Scientist: A tryptophan on a target helix stands out at this site, among isoleucines and leucines. The target is a DUF721 domain-containing protein from the Bacteroidota/Chlorobiota group: MIFHAMPNSIGSIIQQWLRDNGLDDKLKEQSVPTYWVEIVGETIAKHAIVDRIDKGTMFISVQSATWRNEIMLRREEIQRKVNERFGADVVQEIVVR

The starting design is a 63-residue minibinder: PPLTPEEKERMRRGFAELMRQLNAAHDEAVAESAGERAADQLRRDDAEIVTILKRVNGSVLAQ

Computed backbone of the complex, before any changes:
Amino acid sequence: MIFHAMPNSIGSIIQQWLRDNGLDDKLKEQSVPTYWVEIVGETIAKHAIVDRIDKGTMFISVQSATWRNEIMLRREEIQRKVNERFGADVVQEIVVR
Amino acid sequence: PPLTPEEKERMRRGFAELMRQLNAAHDEAVAESAGERAADQLRRDDAEIVTILKRVNGSVLAQ
Repeated sequence: MIFHAMPNSIGSIIQQWLRDNGLDDKLKEQSVPTYWVEIVGETIAKHAIVDRIDKGTMFISVQSATWRNEIMLRREEIQRKVNERFGADVVQEIVVR
Repeated sequence: PPLTPEEKERMRRGFAELMRQLNAAHDEAVAESAGERAADQLRRDDAEIVTILKRVNGSVLAQ
């Protein structure tokens, strides 16, 4: 994961904080916006913005009506790509607005 | 269930301490870096993880 690329004490500090507070899954969830373009590709990322992720629900804003319909049809694909990227069931529902 | 006010305050203090520790470790790593390119990469990597950690903290506190 991303903190595995941080050598020495920085990675240890982050890992300890995550363990102490039980936040390993929350870290994956909140990493999605940072890696959005990598996960879904430039075309989708250009038109769909991740607003937030709460309790497994990802809220996506799409301003174009045409692209909103396209994103709605691709919700399962997007969910699969996100969950494959993190090897976990990070996103369980997508709400498009 | 939502965090109590006391639990939120403990999370705020814990995150503030985390950020202090990360800043100190980052300063040590930058001071020990061999080259300018290595130092630049550390700064970029740290900014990314800090952004994510801030989002985690905010998400937890919003419960």

How do they meet?

Colleague: Every structure and binding verdict here comes from computation, not experiment. The binder's first helix lies against target I10, I13, I14 and that tryptophan, W17. Its second helix also reaches I14 and W17, along with the target stretch from L23 to Y35. Each step modifies the parent sequence, meaning the best design so far.

Scientist: Take E48W with I52Y, in the second helix. Binder E48 touches target T34 and hydrogen-bonds to Y35, while binder I52 rests on target S31 and T34. What happens?

Colleague: The pair is computed to be strongly unfavorable, and no reliable binding arrangement emerges. The large rings may crowd this polar surface, though either could be responsible.

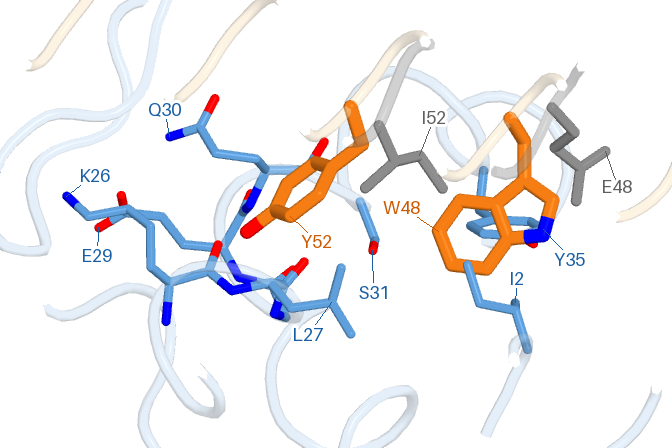
E48W and I52Y are overlaid on the parent pose near target Q30, S31 and Y35, with old side chains gray, new ones orange and target residues blue. The close-ups each come from a single predicted structure, whose polar contacts are dashed; only those that persist from model to model count as bonds in the text.

Scientist: What about L18F, in the first helix? The leucine lies against target I13 and W17.

Colleague: That substitution is computed to be favorable and enters the parent sequence. Phenylalanine keeps those partners and adds target I14, probably filling the hydrophobic patch more fully. Elsewhere, binder V60 gains target L23, binder I49 loses target I14, and binder E48 loses its hydrogen bond to target Y35.

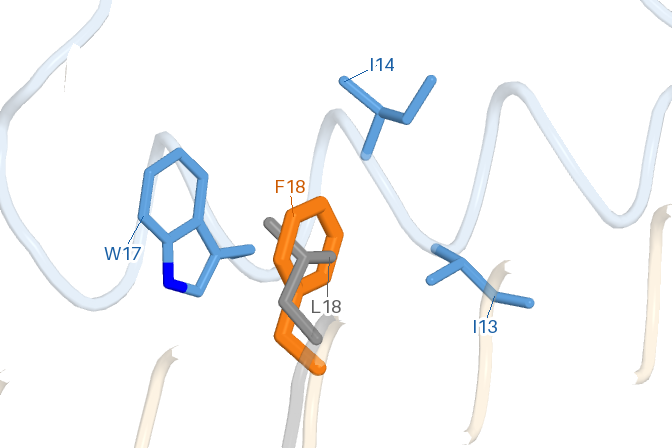
L18F is shown with target I13, I14 and W17.

Scientist: And A25E with L53F? Binder A25 grazes target S9, I10 and I13, while binder L53, in the second helix, sits against target I14 and W17.

Colleague: Together they are computed to be highly unfavorable, leaving the binder's placement uncertain. A charge beside the isoleucines or an oversized ring beside the tryptophan could each explain it.

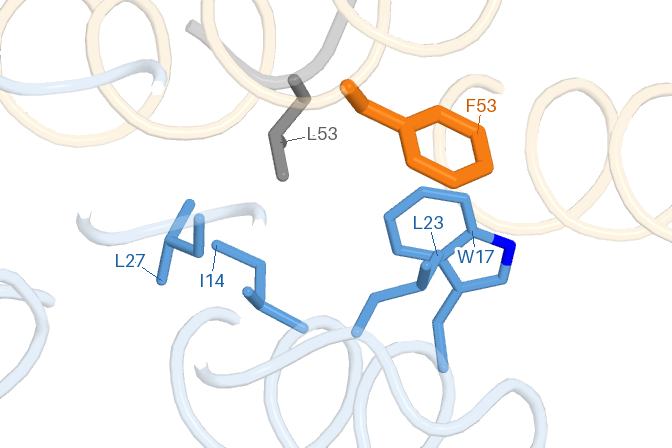
L53F is superimposed on the parent pose beside target I14, W17, L23 and L27.

Scientist: Suppose L53K comes with R55S. The leucine contacts target I14 and W17, and the arginine hydrogen-bonds to target T34 and the backbone of Q30.

Colleague: This step is computed to be very unfavorable, with no dependable model of the complex. Lysine presumably suits the nonpolar patch poorly, and serine may be too short for arginine's hydrogen bonds.

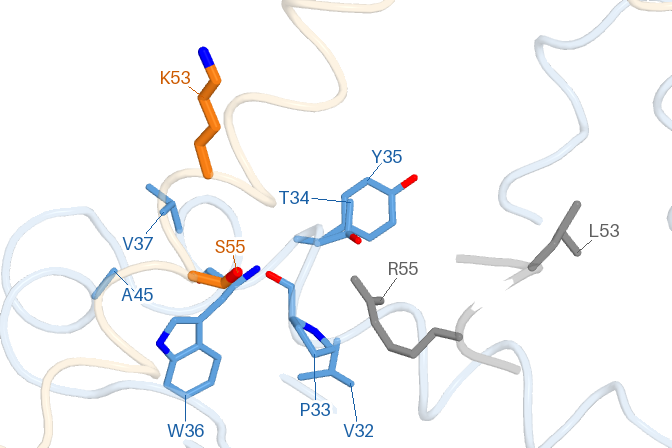
L53K and R55S are laid onto the parent pose near target P33, T34 and Y35.

Scientist: In the first helix, F15 leans on target W17, and binder L22 on target I10 and I14. How do F15L and L22Y fare?

Colleague: They are computed to be sharply unfavorable, and the new contacts cannot be assigned. Losing an aromatic neighbor for the tryptophan may matter, as may pushing a bulky tyrosine against the isoleucines.

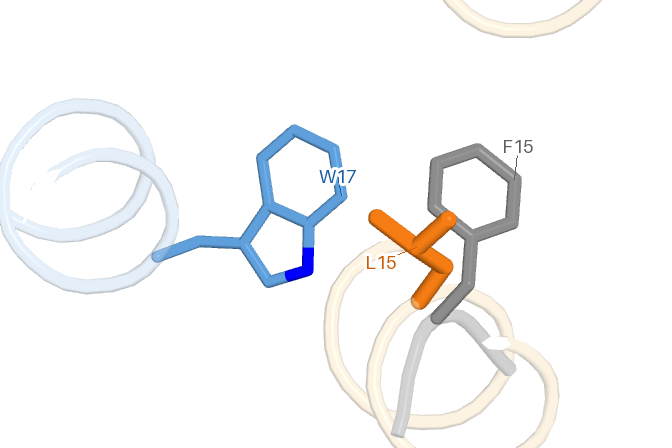
F15L is overlaid on the parent pose next to target W17.

Scientist: What does F18H do alone? The phenylalanine covers target I13, I14 and W17.

Colleague: Histidine there is computed to be strongly unfavorable, and the binder finds no convincing position. A ring alone seems insufficient: histidine is smaller and more polar, so it probably matches this greasy surface poorly.

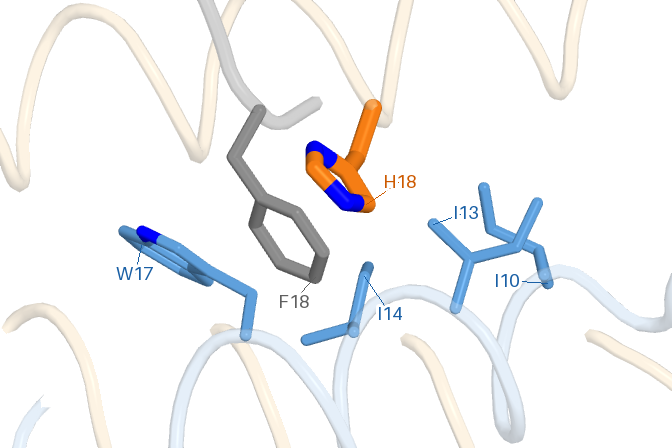
F18H appears among target I10, I13, I14 and W17.

Scientist: And L53E by itself, replacing the leucine against target I14 and W17?

Colleague: It is computed to be severely unfavorable, yielding no trustworthy complex. This isolates binder position 53, where the likely cost is stripping water from a carboxylate while giving up hydrophobic contact.

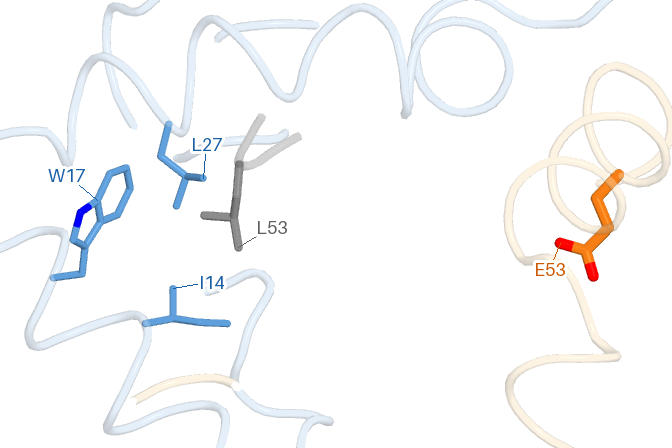
L53E is placed on the parent pose with target I14, W17 and L27.

Scientist: Consider F15V with I49P. Binder F15 touches target W17, and binder I49 touches F3 in a target loop.

Colleague: The combination is computed to be highly unfavorable, with the binding geometry unresolved. Valine may fall short of the tryptophan, and proline, lacking a backbone amide hydrogen, may disrupt the second helix.

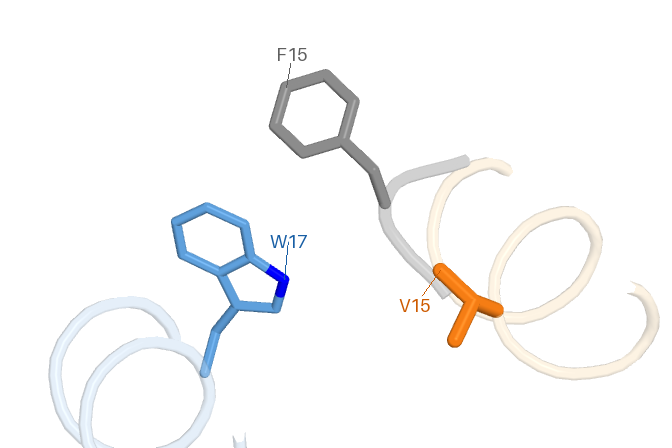
F15V is superimposed on the parent pose beside target W17.

Scientist: How about R55K? The arginine lies along target Q30, hydrogen-bonding to its backbone and to target T34.

Colleague: Lysine is computed to be unfavorable. It only brushes Q30, and the hydrogen bonds disappear. Since the positive charge remains, arginine's reach and branched hydrogen-bonding tip are probably what count.

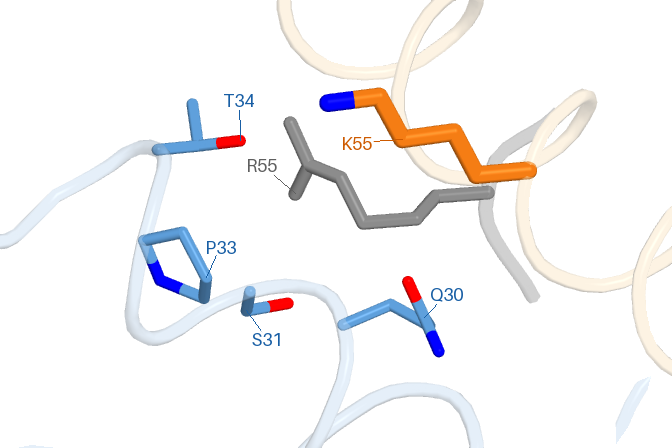
R55K is shown with target Q30, S31, P33 and T34.

Scientist: Near the end of the second helix, V60 touches target L23. What comes of V60Y?

Colleague: It is computed to be roughly neutral, so the parent sequence keeps valine. Tyrosine contacts target K26 as well as L23, but that extra contact brings no evident benefit.

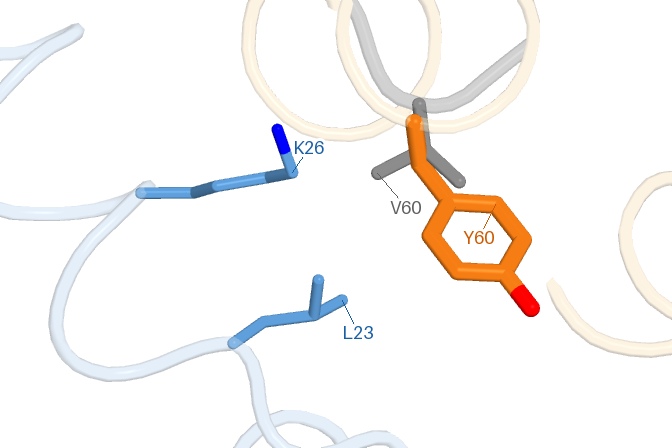
V60Y appears beside target L23 and K26.

Scientist: Now Q21R with D45N, one in each helix. The glutamine skims target I13, and the aspartate hardly reaches target M6.

Colleague: This step is computed to be favorable, and both substitutions join the parent sequence. Binder R21 still only skims I13, but binder N45 hydrogen-bonds to the backbone of target A5. Binder I49 gains target M6 and binder I52 gains target F3, while binder V60 loses target L23. Closer engagement of the loop may explain the gain, though neither substitution is tested alone.

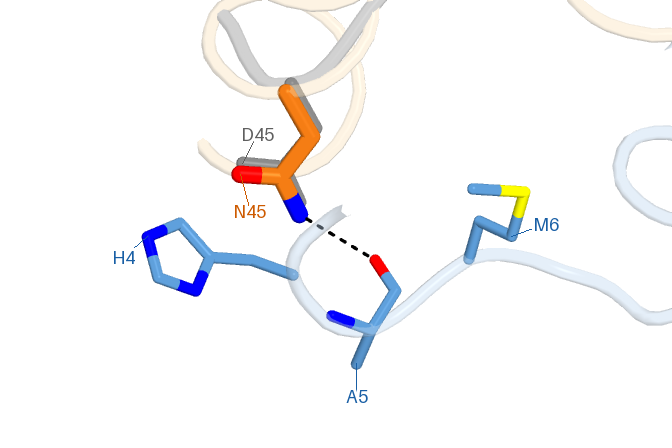
D45N is shown with target H4, A5 and M6.

Scientist: What follows from R21P with L22F? The arginine lightly touches target I13, and the leucine nestles against target I10 and I14.

Colleague: These are computed to be very unfavorable, and no clear docking is predicted. Proline could distort the first helix, or phenylalanine could be too large for leucine's space.

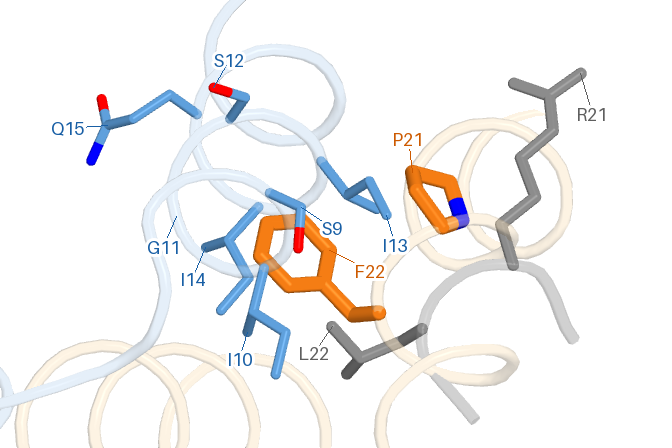
L22F and R21P are overlaid on the parent pose near target I10, I13 and I14.

Scientist: Then take F18W with E48W. Binder F18 meets target I13, I14 and W17, while binder E48 meets target T34 and Y35.

Colleague: The paired tryptophans are computed to be strongly unfavorable, without a credible bound arrangement. Excess bulk is plausible, but E48W also features in an earlier setback, so F18W cannot be judged separately.

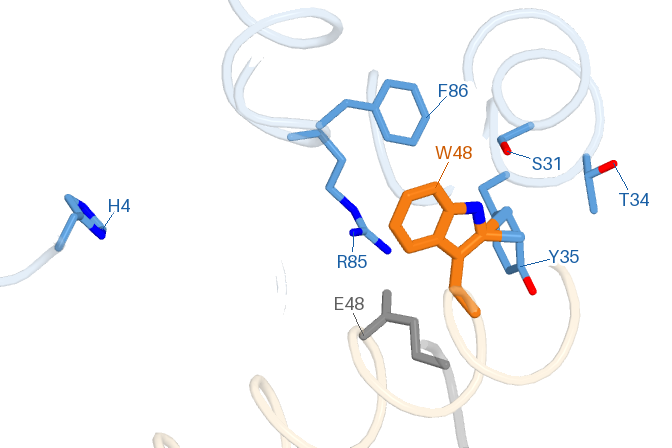
E48W appears with target H4, S31, T34 and Y35.

Scientist: And A25V with I49V? The alanine is just within reach of target S9, I10 and I13, and the isoleucine rests on target F3 and M6.

Colleague: That pair is computed to be highly unfavorable. Binder V25 presses more closely on those same neighbors, and binder V49 retains F3 and M6. However, binder N45 loses its hydrogen bond to target A5, and binder L42 and E48 lose target P7 and Y35, respectively. The altered sizes may shift how the binder sits.

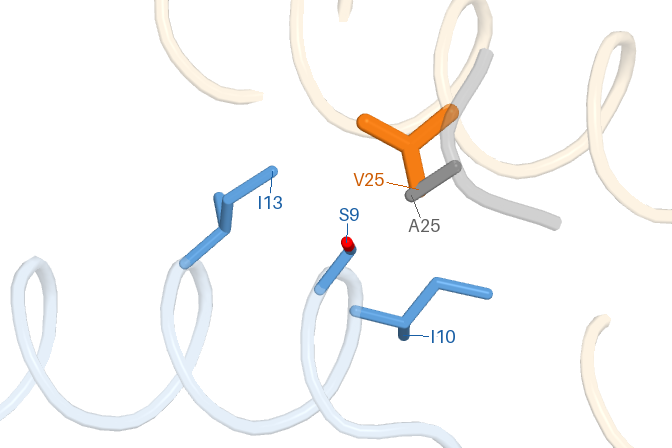
A25V is shown against target S9, I10 and I13.

Scientist: What about F18G with L22D? Between them, the old side chains cover target I10, I13, I14 and W17.

Colleague: The result is computed to be severely unfavorable, and the interface cannot be modelled reliably. Glycine removes a side chain and aspartate adds charge, which probably dismantles the first helix's hydrophobic face.

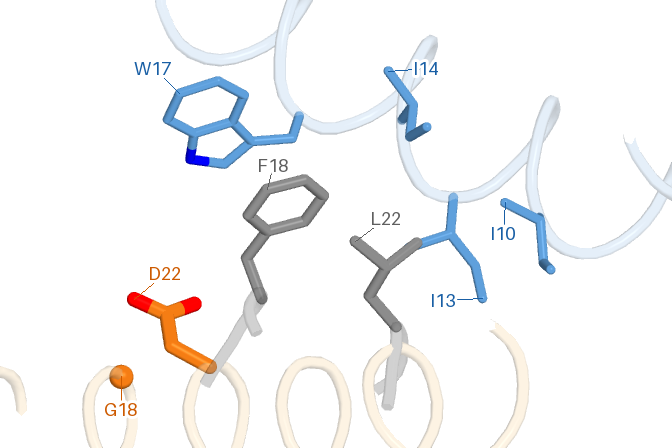
L22D and F18G are laid onto the parent pose with target I10, I13, I14 and W17.

Scientist: In the second helix, neither D46 nor N57 has a consistent target contact. How do D46F and N57Q turn out?

Colleague: They are computed to be favorable, and both are carried forward. Binder F46 settles against target M6, while binder Q57 just grazes target W17. Binder L22, A29 and I52 gain target I13, P7 and Q30, respectively, while binder M11 loses target W17 and binder E48 loses target Y35. An aromatic ring suits methionine and may help, but the credit belongs to the pair.

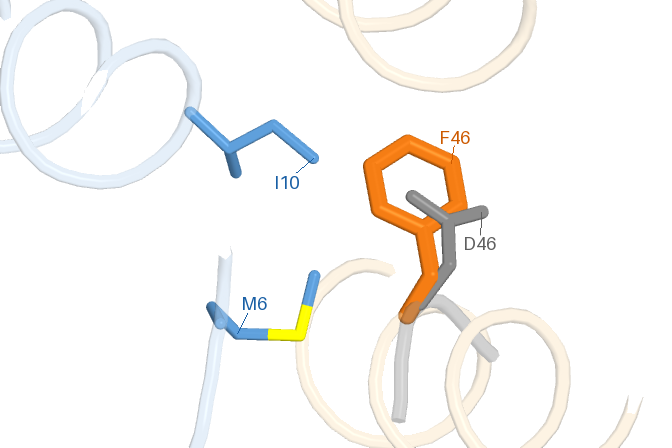
D46F appears with target M6 and I10.

Scientist: Which design comes out best overall?

Colleague: The one carrying L18F, Q21R, D45N, D46F and N57Q. It is computed to be far more favorable than the start, with a confidently predicted interface: PPLTPEEKERMRRGFAEFMRRLNAAHDEAVAESAGERAADQLRRNFAEIVTILKRVQGSVLAQ

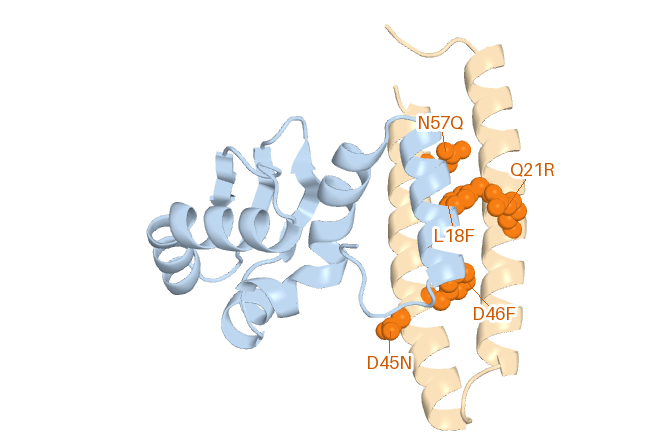
The whole final complex shows the target in pale blue and the binder in pale orange, with side chains that differ from the start as orange spheres.

Scientist: So what does this target want from a binder?

Colleague: The predictions favor a fitted hydrophobic face over target I10, I13, I14 and W17, supplied by binder F15, F18, L22, L53 and V56. The clearest preferences are phenylalanine over leucine or histidine at 18, and leucine over glutamate at 53. At binder position 55 they favor arginine, hydrogen-bonded to target Q30 and T34. Along the target loop, the best model has binder N45 bonding to the backbone of target A5, and nonpolar binder F46, I49 and I52 covering target F3 and M6.

They argue against charge or polarity in the hydrophobic face. More tentatively, because these substitutions come in pairs, they discourage prolines within the helices, smaller residues at binder positions 15 and 49, larger ones at 25, and bulky rings at 22, 48, 52 and 53.